Our target is a K Homology domain-containing protein from a Candidatus Pacearchaeota archaeon, and the stretch we work with may be one domain of it. KH domains are best known for binding single-stranded nucleic acids.

The target's sequence: MQEIYIENIRKVLQNKKELEKKLDIKITNRGKNLFVEGEADNEFTAMQVMEAINCNFSVQRALSLNEDNIILQKINIKDITKRNDLERVRARIIGTQGKTLKTLNNLTECSISINNNRVGIIGPAQEIEDAVDALTSIINGSKQSNIYSRLEKRRKYKKENSPGTDLEDDLSL

The binder is a nanobody, a single antibody domain that reaches its target mainly through three loops, CDR1, CDR2 and CDR3. I number each chain straight through from its first residue, not by an antibody scheme.

The starting binder: EVQLVESGGGLVQAGGSLRLSCVASGIGASTNFMAWYRQPPGNERDWVATIFLSGTNYADSVKGRFTVSRDNAKNTLYLQMNSLEPEDTATYYCWDILRQIWGQGTLVTVSS

The two are predicted to dock like this:
Amino acid sequence: MQEIYIENIRKVLQNKKELEKKLDIKITNRGKNLFVEGEADNEFTAMQVMEAINCNFSVQRALSLNEDNIILQKINIKDITKRNDLERVRARIIGTQGKTLKTLNNLTECSISINNNRVGIIGPAQEIEDAVDALTSIINGSKQSNIYSRLEKRRKYKKENSPGTDLEDDLSL
Amino acid sequence: EVQLVESGGGLVQAGGSLRLSCVASGIGASTNFMAWYRQPPGNERDWVATIFLSGTNYADSVKGRFTVSRDNAKNTLYLQMNSLEPEDTATYYCWDILRQIWGQGTLVTVSS
Repeated sequence: MQEIYIENIRKVLQNKKELEKKLDIKITNRGKNLFVEGEADNEFTAMQVMEAINCNFSVQRALSLNEDNIILQKINIKDITKRNDLERVRARIIGTQGKTLKTLNNLTECSISINNNRVGIIGPAQEIEDAVDALTSIINGSKQSNIYSRLEKRRKYKKENSPGTDLEDDLSL
Repeated sequence: EVQLVESGGGLVQAGGSLRLSCVASGIGASTNFMAWYRQPPGNERDWVATIFLSGTNYADSVKGRFTVSRDNAKNTLYLQMNSLEPEDTATYYCWDILRQIWGQGTLVTVSS
């Protein structure tokens, strides 16, 4: 049995049946303290899902962690920059009307969400490092156009050096 | 499991220099996203510097005097400390930002 504090406990309780069914666990709570019980592997995955909900991900997005090769990475903004810049840094990550965050999600092929000082990233394990690099660069004050250009170059490099999945024409020899 | 081991601490005179090392070992060890913290005697841990793939950032109190760097081939993080002041006296820790683990710390004492 695992215990976790959930800031938005109502989001979990409103989706309790779906979470219990999809994760094969039992959920109980005492206030904002949530308890998950099941097989050890199911408890581990459920704890990752709950951590994602604490990062302001939707239940649907958080449940993607039940898929193979999809992981949750967390960063604390305070580990990257001094504390008195935190409000400006959060605004920079989100951008006007959420545009920066939406652009990062598209370019990194990861889902990115922020709750106070914590940034959550859900995506394929092999894509996480590029997403973290982009976020730490934004947090550190790098110009967004430079970050986007770097991400586009990395995507192009990956396509050109990808092992064989879309090289059927080359393999017809 | 990843482990972090700091070294290079010691006693140094004010105005002197010292280089700290932090070796990351174990399966999955990496120096791609790392930080230095320090804990002065009787005080809380303070952030010193961060290094990530595309840059670095420093606390105002150490800017221009300290330089963080890494050697990826050795999985080693460095902190070059110049123009040391008595206020720099602390136990210095490395921190793996992604894995959320601390090293054991290395003591730096700067005498007047």

Keep in mind that every structure and every outcome here is computed: nobody has made these binders or tested them, so the binding effects are predictions.

So how does the starting design sit? In the model, CDR2 lies along a target helix. Leu53 packs on the target's Asp133, Ser54 hydrogen-bonds to Asp133 and Arg150, Phe52 packs on Thr136 and Asn140, and Asn57 bonds to Asn140, Thr81 and the backbone of Ile80. Thr50 bonds to the backbone of Asp79 and packs on Ile80. From CDR1, Phe33 packs on Glu129, Val132 and Asp133, while Asn32 bonds to Glu129. From CDR3, Ile97 packs on Ile75 and Asp79, Leu98 packs on Gln73 and Val132, and Trp95 reaches Asp79. The framework helps too: Tyr37 bonds to Asp79, Trp47 packs on Thr81 and Lys82, and Asp60 forms a salt bridge with Lys82.

Each design changes the running best, and an edit is kept only if the prediction improves.

The first design carries Phe33Asn in CDR1 and Ser54Lys in CDR2. Together they are predicted to render the binder much less potent at binding the target, so neither is kept. The old Phe33 packs on Glu129, Val132 and Asp133, and Ser54 bonds to Asp133 and Arg150. With the edits, the model no longer settles on a placement, so there are no new contacts to trust. Perhaps small, polar asparagine cannot replace the aromatic packing, but the pair doesn't tell us which edit does the harm.

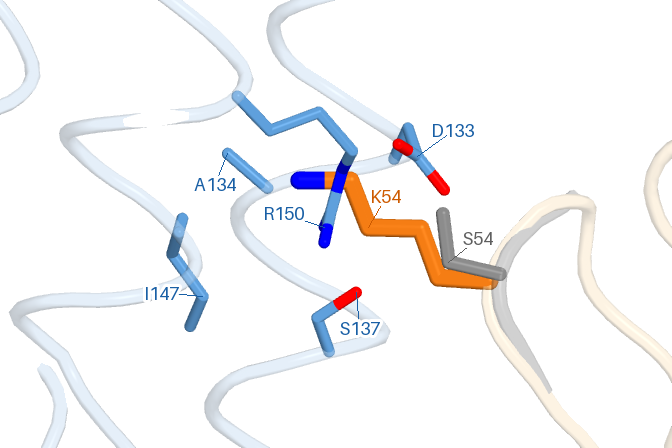
Ser54Lys laid onto the earlier design's pose, near target residues Asp133, Ser137 and Arg150; the old side chain is gray, the new one orange and the target blue. Only one of the repeated predictions is pictured each time, with dashes for its possible hydrogen bonds; a bond that most other predictions lack is treated as absent in the text.

The next design takes the same two positions to Phe33Arg and Ser54Gln. Put simply, the pair is predicted to make this binder stick to the target less tightly, and the running best stands. Here the binder lands in a different pose. Arg33 packs on the target's Asp68 and forms a salt bridge with it, while Gln54 holds no steady contact. The new charge pair is sensible chemistry, but it probably doesn't repay the contacts left behind at the original site.

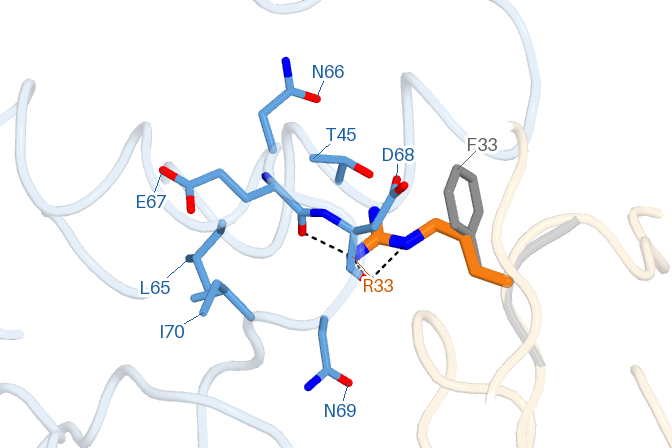
Phe33Arg in its new pose with the old binder laid over it, near target residues Glu67, Asp68 and Asn69.

Now over to CDR3, with Ile97Thr and Leu98Gln. If both are applied to the binder, predicted binding will go down, and by a lot; we keep the running best. Ile97 starts out packed on Ile75 and Asp79, and Leu98 on Gln73 and Val132, with a backbone hydrogen bond to Gln73. The edited binder has no dependable placement. A fair inference is that two more polar side chains give up greasy packing against Ile75 and Val132, though we can't divide the blame.

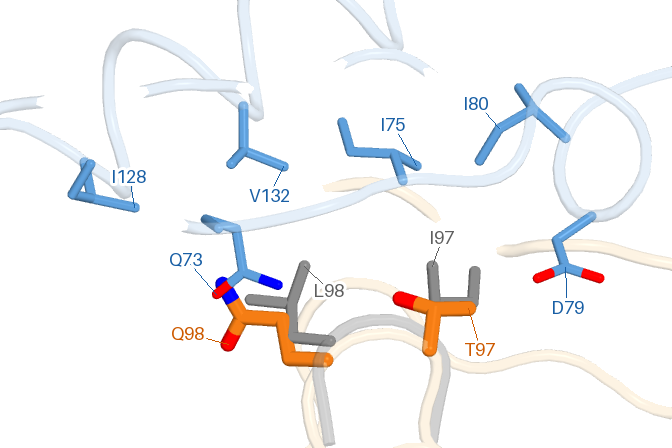
Leu98Gln and Ile97Thr laid onto the earlier design's pose, near target residues Gln73, Ile75, Asp79 and Val132.

Back in CDR2, we have Leu53Phe with Asn57Tyr. The two are expected to render the binder far less potent at binding the target, and they are dropped. Leu53 was packing on Asp133; Asn57 was bonding to Asn140, Thr81 and the backbone of Ile80. None of that can be confirmed afterward, because the modelled pose is lost. Both new side chains are bulky aromatics, so crowding is a possible cause, at one position or both.

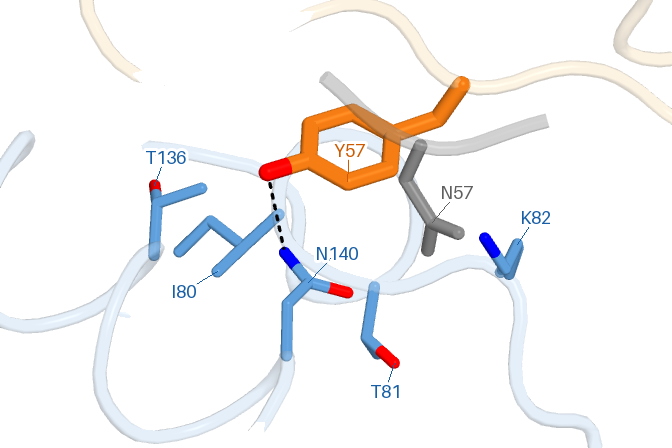
Asn57Tyr near target residues Ile80, Thr81, Lys82, Thr136 and Asn140.

The next design has a single edit, Leu53His. Put simply, it is predicted to make this binder stick to the target much less tightly, so leucine stays. What's interesting is that His53 still packs on Asp133, just as Leu53 did. The loss shows up next door: Ser54 gives up its backbone and side-chain bonds to Asp133, and its bond to Arg150. Perhaps the more polar ring unsettles this part of CDR2, so that the neighbor pays.

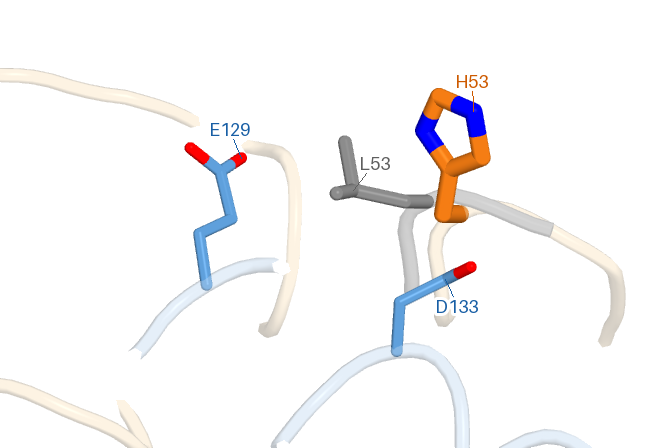
Leu53His near target residues Glu129 and Asp133.

Another single edit, this time in CDR3: Leu98Pro. If it is applied to the binder, predicted binding will go down sharply, and the running best is unchanged. Leu98 does two jobs, packing on Gln73 and Val132 while its backbone bonds to Gln73. With proline there, no reliable pose remains. Proline is rigid and has no backbone N–H, so it may well spoil a position whose backbone is itself a contact.

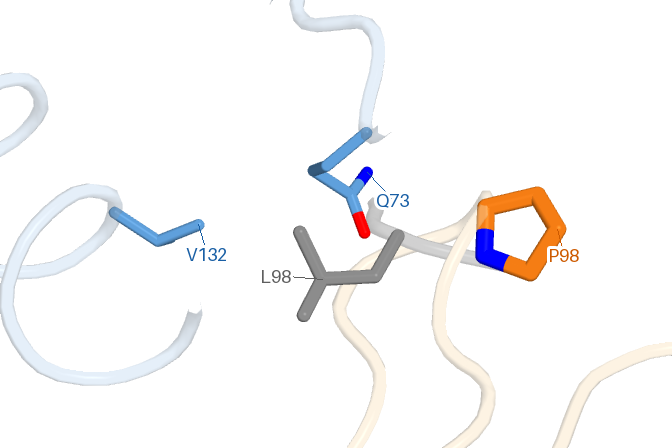
Leu98Pro near target residues Gln73 and Val132.

Next come Leu53Gly in CDR2 and Leu98Phe in CDR3. As a pair, they are predicted to render the binder much less potent at binding the target, and neither goes forward. Leu53's packing on Asp133 and Leu98's contacts with Gln73 and Val132 can't be traced into a trustworthy new pose. Glycine has no side chain to pack with, which may be part of the trouble. The pair says little about phenylalanine at 98, because its effect is never separated from the glycine's.

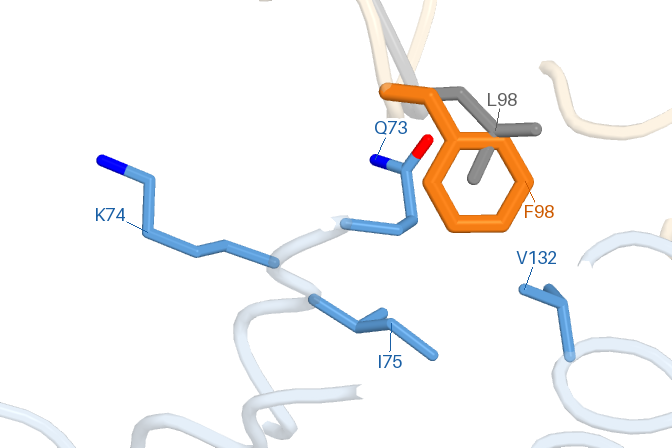
Leu98Phe laid onto the earlier design's pose, near target residues Gln73, Lys74, Ile75 and Val132.

The following design combines Ala35Leu, in CDR1, with Leu98Gly, in CDR3. Put simply, they are predicted to make this binder stick to the target far less tightly, and both are set aside. Ala35 only grazes Asp79 to begin with, so there's little contact to lose there. Leu98 has more at stake, on Gln73 and Val132, and glycine removes its side chain altogether. That may matter most, but the larger residue at 35 could also disturb things, and the model gives no firm pose to settle it.

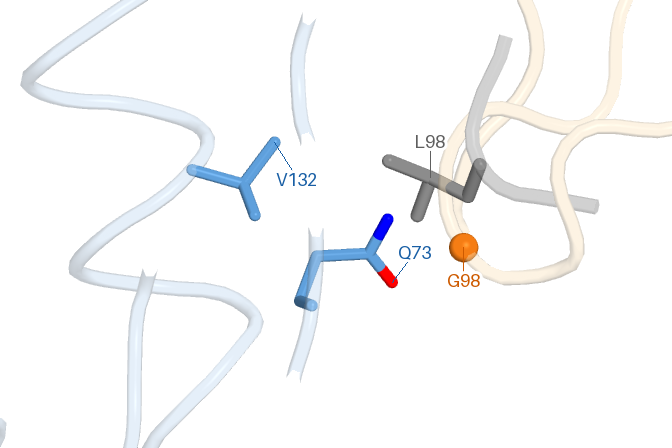
Leu98Gly near target residues Gln73 and Val132.

Now Ser54Arg in CDR2 with Ile97Val in CDR3. If the two are applied to the binder, predicted binding will go down by a wide margin, so the running best holds. Ser54 was bonding to Asp133 and Arg150, and Ile97 was packing on Ile75 and Asp79; the edited binder has no settled pose. Arginine might be expected to like Asp133, but it is much larger than serine and shares Arg150's charge. The valine is a milder change, yet we can't clear it from this pair.

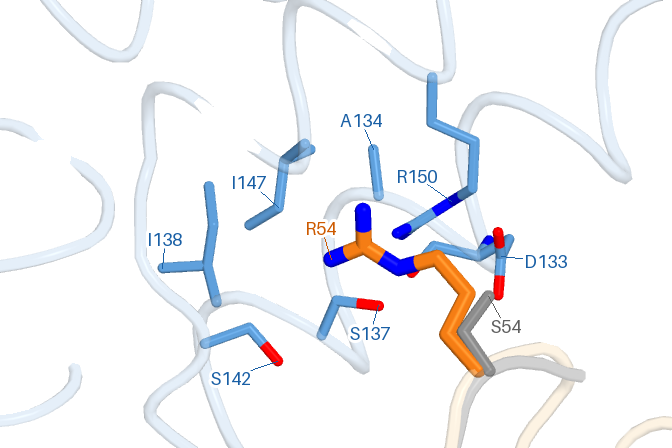
Ser54Arg laid onto the earlier design's pose, near target residues Asp133, Ser137 and Arg150.

One edit next, at the far end of CDR3: Arg99Asn. It is predicted to render the binder less potent at binding the target, and arginine is kept. Neither Arg99 nor Asn99 holds a steady contact with the target. The one change we can see is elsewhere, where Trp47 stops packing on Thr81. That's a thin account of the drop, and the contacts don't really explain it.

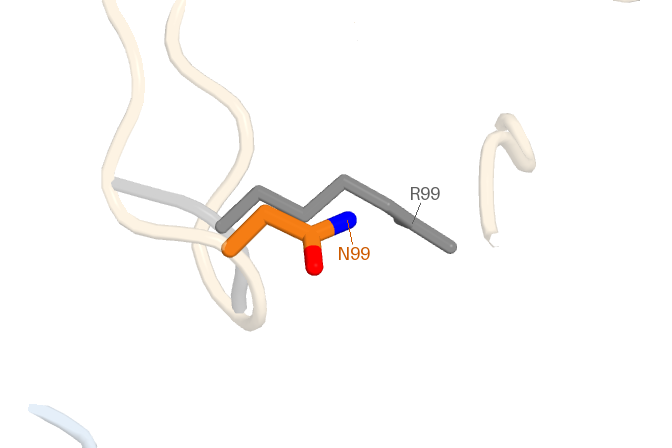
Arg99Asn, with no target residue close enough to be drawn.

This design pairs Phe33Asn with Ser54Tyr. Put simply, the two are predicted to make this binder stick to the target much less tightly, and they go no further. Phe33's packing on Glu129, Val132 and Asp133 and Ser54's bonds to Asp133 and Arg150 have no reliable successors. Tyrosine can still hydrogen-bond, but it is far bulkier than serine, so fit may be the issue at 54. The asparagine at 33 is an equally open suspect.

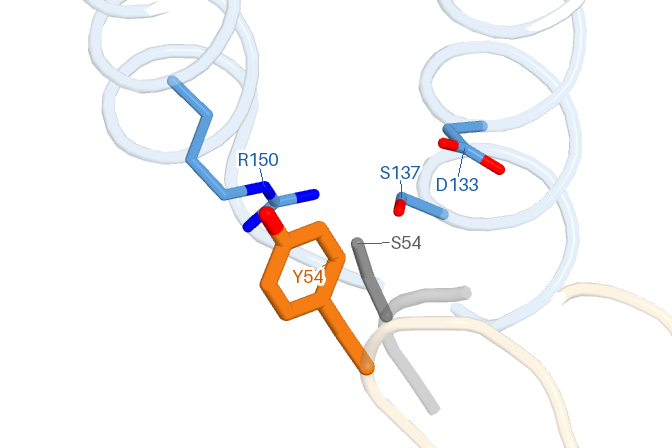
Ser54Tyr near target residues Asp133, Ser137 and Arg150.

Ile97Arg comes next, on its own. If it is applied to the binder, predicted binding will go down heavily, and isoleucine remains. Ile97 packs on Ile75 and Asp79, and with arginine the modelled pose falls apart. On paper, a positive charge could pair with Asp79. The likelier problem is that it also puts a charge against nonpolar Ile75.

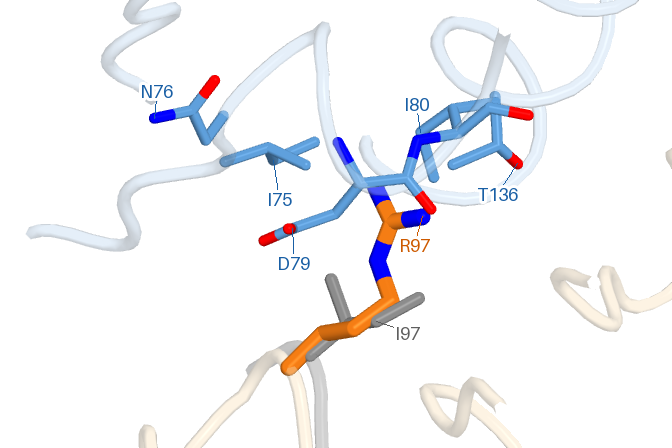
Ile97Arg laid onto the earlier design's pose, near target residues Ile75, Asn76, Asp79 and Ile80.

The same position can take the opposite charge: Ile97Asp. This edit is predicted to render the binder far less potent at binding the target, and it is not kept. Again the starting contacts are Ile75 and Asp79, and again no dependable pose replaces them. Aspartate brings a negative charge toward Asp79 and offers nothing greasy to Ile75. Since both charges fail here, the nonpolar character of isoleucine looks like the thing that matters.

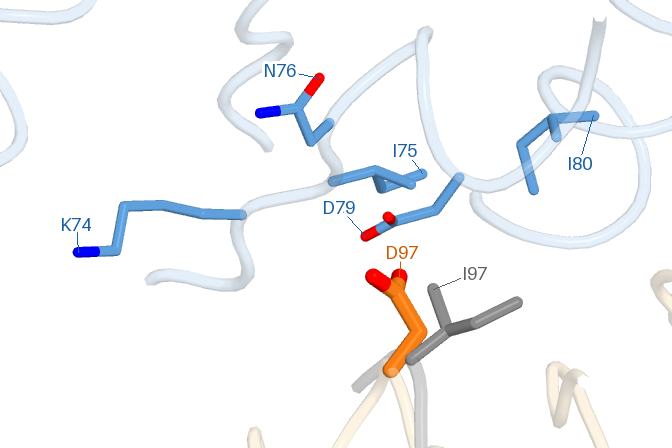
Ile97Asp laid onto the earlier design's pose, near target residues Ile75, Asp79 and Ile80.

Next, Phe33Leu in CDR1 joins Leu98Phe in CDR3. Put simply, the pair is predicted to make this binder stick to the target far less tightly, so both are left out. Before the edits, Phe33 covers Glu129, Val132 and Asp133, and Leu98 sits on Gln73 and Val132. Afterward, no placement can be trusted. Both new residues are nonpolar, so polarity isn't the obvious culprit; losing the aromatic ring at 33 may be, but the pair can't prove it.

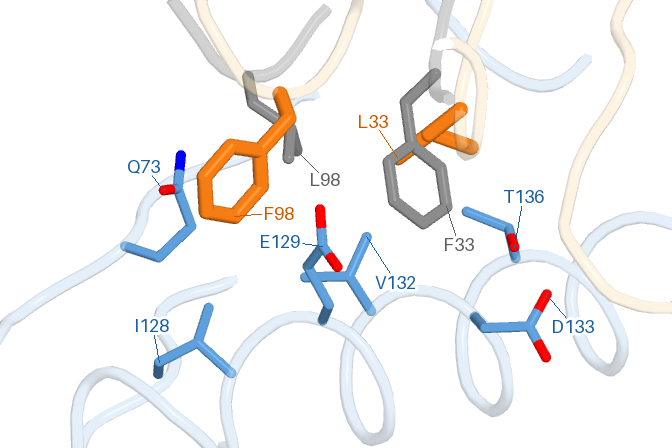
Leu98Phe and Phe33Leu near target residues Gln73, Glu129, Val132 and Asp133.

Now a single edit in CDR2, Thr50Val. If it is applied to the binder, predicted binding will go up, and this becomes the running best, so Val50 is carried forward. Thr50 bonds to the backbone of Asp79 and packs on Ile80; Val50 only lightly touches Asp79, Ile80 and Asn140. Asn57 also loses its bond to the backbone of Ile80. In return, Trp47 bonds to the backbone of Asp79, and Leu53's backbone bonds to Asp133. Perhaps nonpolar valine is simply more at ease beside Ile80, while Trp47 takes over the bond.

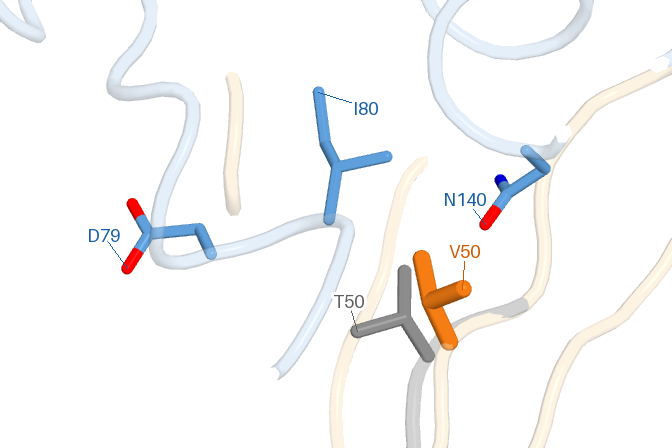
Thr50Val near target residues Asp79, Ile80 and Asn140.

On that new background come Phe52Gln and Leu53Ala, neighbors in CDR2. Together they are predicted to render the binder much less potent at binding the target, and the running best stays put. Phe52 is now packing on Thr136 and Ser137, and Leu53 on Glu129 and Asp133, with its backbone bond to Asp133. The edited loop has no reliable pose. Both edits cut nonpolar surface, which is a plausible reason, though not one we can assign to either alone.

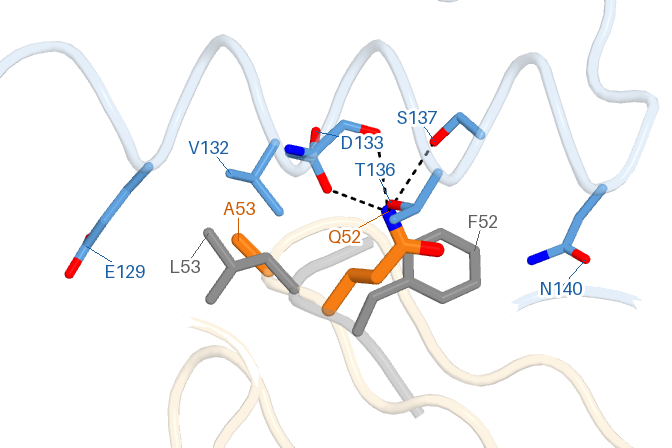
Phe52Gln and Leu53Ala near target residues Glu129, Asp133, Thr136 and Ser137.

The next design makes Phe52Trp in CDR2 and Leu98Phe in CDR3. Put simply, the pair is predicted to make this binder stick to the target much more tightly, and both edits join Val50 in the running best. Trp52 packs on Asp133, Thr136, Ser137 and Asn140, and bonds to Ser137. Phe98 keeps the backbone bond to Gln73 and spreads its packing over Gln73, Ile75, Ile128, Glu129 and Val132. Asp60 also regains its salt bridge with Lys82. There are costs: Trp47 leaves Ile80, Leu53 loses its backbone bond, and Lys63 comes close to the like-charged Lys82. Larger aromatic surfaces are the likely gain, but the two edits share the credit.

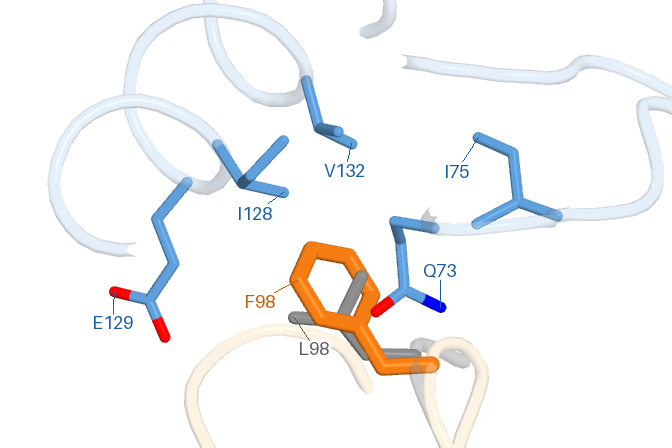
Leu98Phe near target residues Gln73, Ile75, Ile128, Glu129 and Val132.

From there, we try Phe33Leu with Tyr58Arg, at the end of CDR2. If both are applied to the binder, predicted binding will go down by a large amount, and neither is kept. Leu33 only brushes Ile75, Val132 and Thr136, where Phe33 packed firmly on Glu129, Val132 and Asp133. Tyr58 lightly touched Lys82; Arg58 holds nothing steady. Trp47 regains Ile80 and Lys63 moves off Lys82, but Ile97 loses Ile80 and Phe98 loses Ile75. The weaker packing at 33 is a reasonable suspect, with arginine's share unknown.

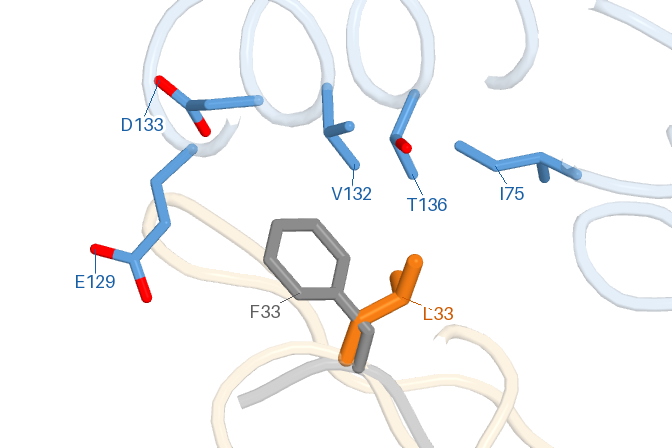
Phe33Leu near target residues Ile75, Glu129, Val132, Asp133 and Thr136.

That leaves the design with Thr50Val, Phe52Trp and Leu98Phe as the overall best, predicted to bind far better than the start, with a confidently modelled interface.

The final binder: EVQLVESGGGLVQAGGSLRLSCVASGIGASTNFMAWYRQPPGNERDWVAVIWLSGTNYADSVKGRFTVSRDNAKNTLYLQMNSLEPEDTATYYCWDIFRQIWGQGTLVTVSS

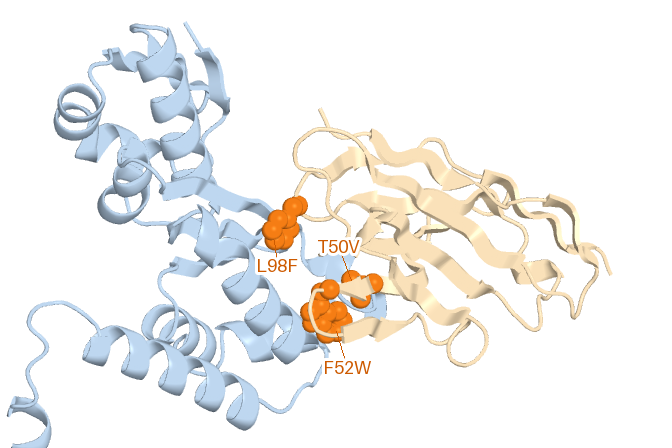
The whole final complex, with the target in pale blue, the binder in pale orange and the side chains that differ from the start as orange spheres.

So what does this target seem to want? The predictions favor a nonpolar core flanked by polar contacts. At 97, keep isoleucine against Ile75, Asp79 and Ile80: either charge fails there alone, and threonine and valine fail in pairs. At 98, a large nonpolar side chain looks right, with its backbone free to bond to Gln73. Proline fails alone; phenylalanine does well beside Trp52 and Val50, but not in two earlier pairs, so its partners may matter.

In CDR2, the predictions favor valine at 50 and a broad aromatic at 52, where tryptophan reaches Asp133, Thr136, Ser137 and Asn140. Tryptophan's own share is unproven, since it arrived with Phe98. Keep leucine at 53, because histidine fails alone and every other replacement fails in company. Keep the small serine at 54, bonding to Asp133 and Ser137; all four larger replacements do worse, though always with a second edit. In CDR1, phenylalanine at 33 is the safe choice on the same paired evidence.

Around that core, leave the polar partners in place: Asn32 to Glu129, Tyr37 and Trp95 to Asp79, Asn57 to Asn140, and Asp60 to Lys82. Arg99 is worth keeping too, even though its contacts don't say why. Above all, avoid putting charge at 97, and don't count on a new charge pair to pay for lost packing.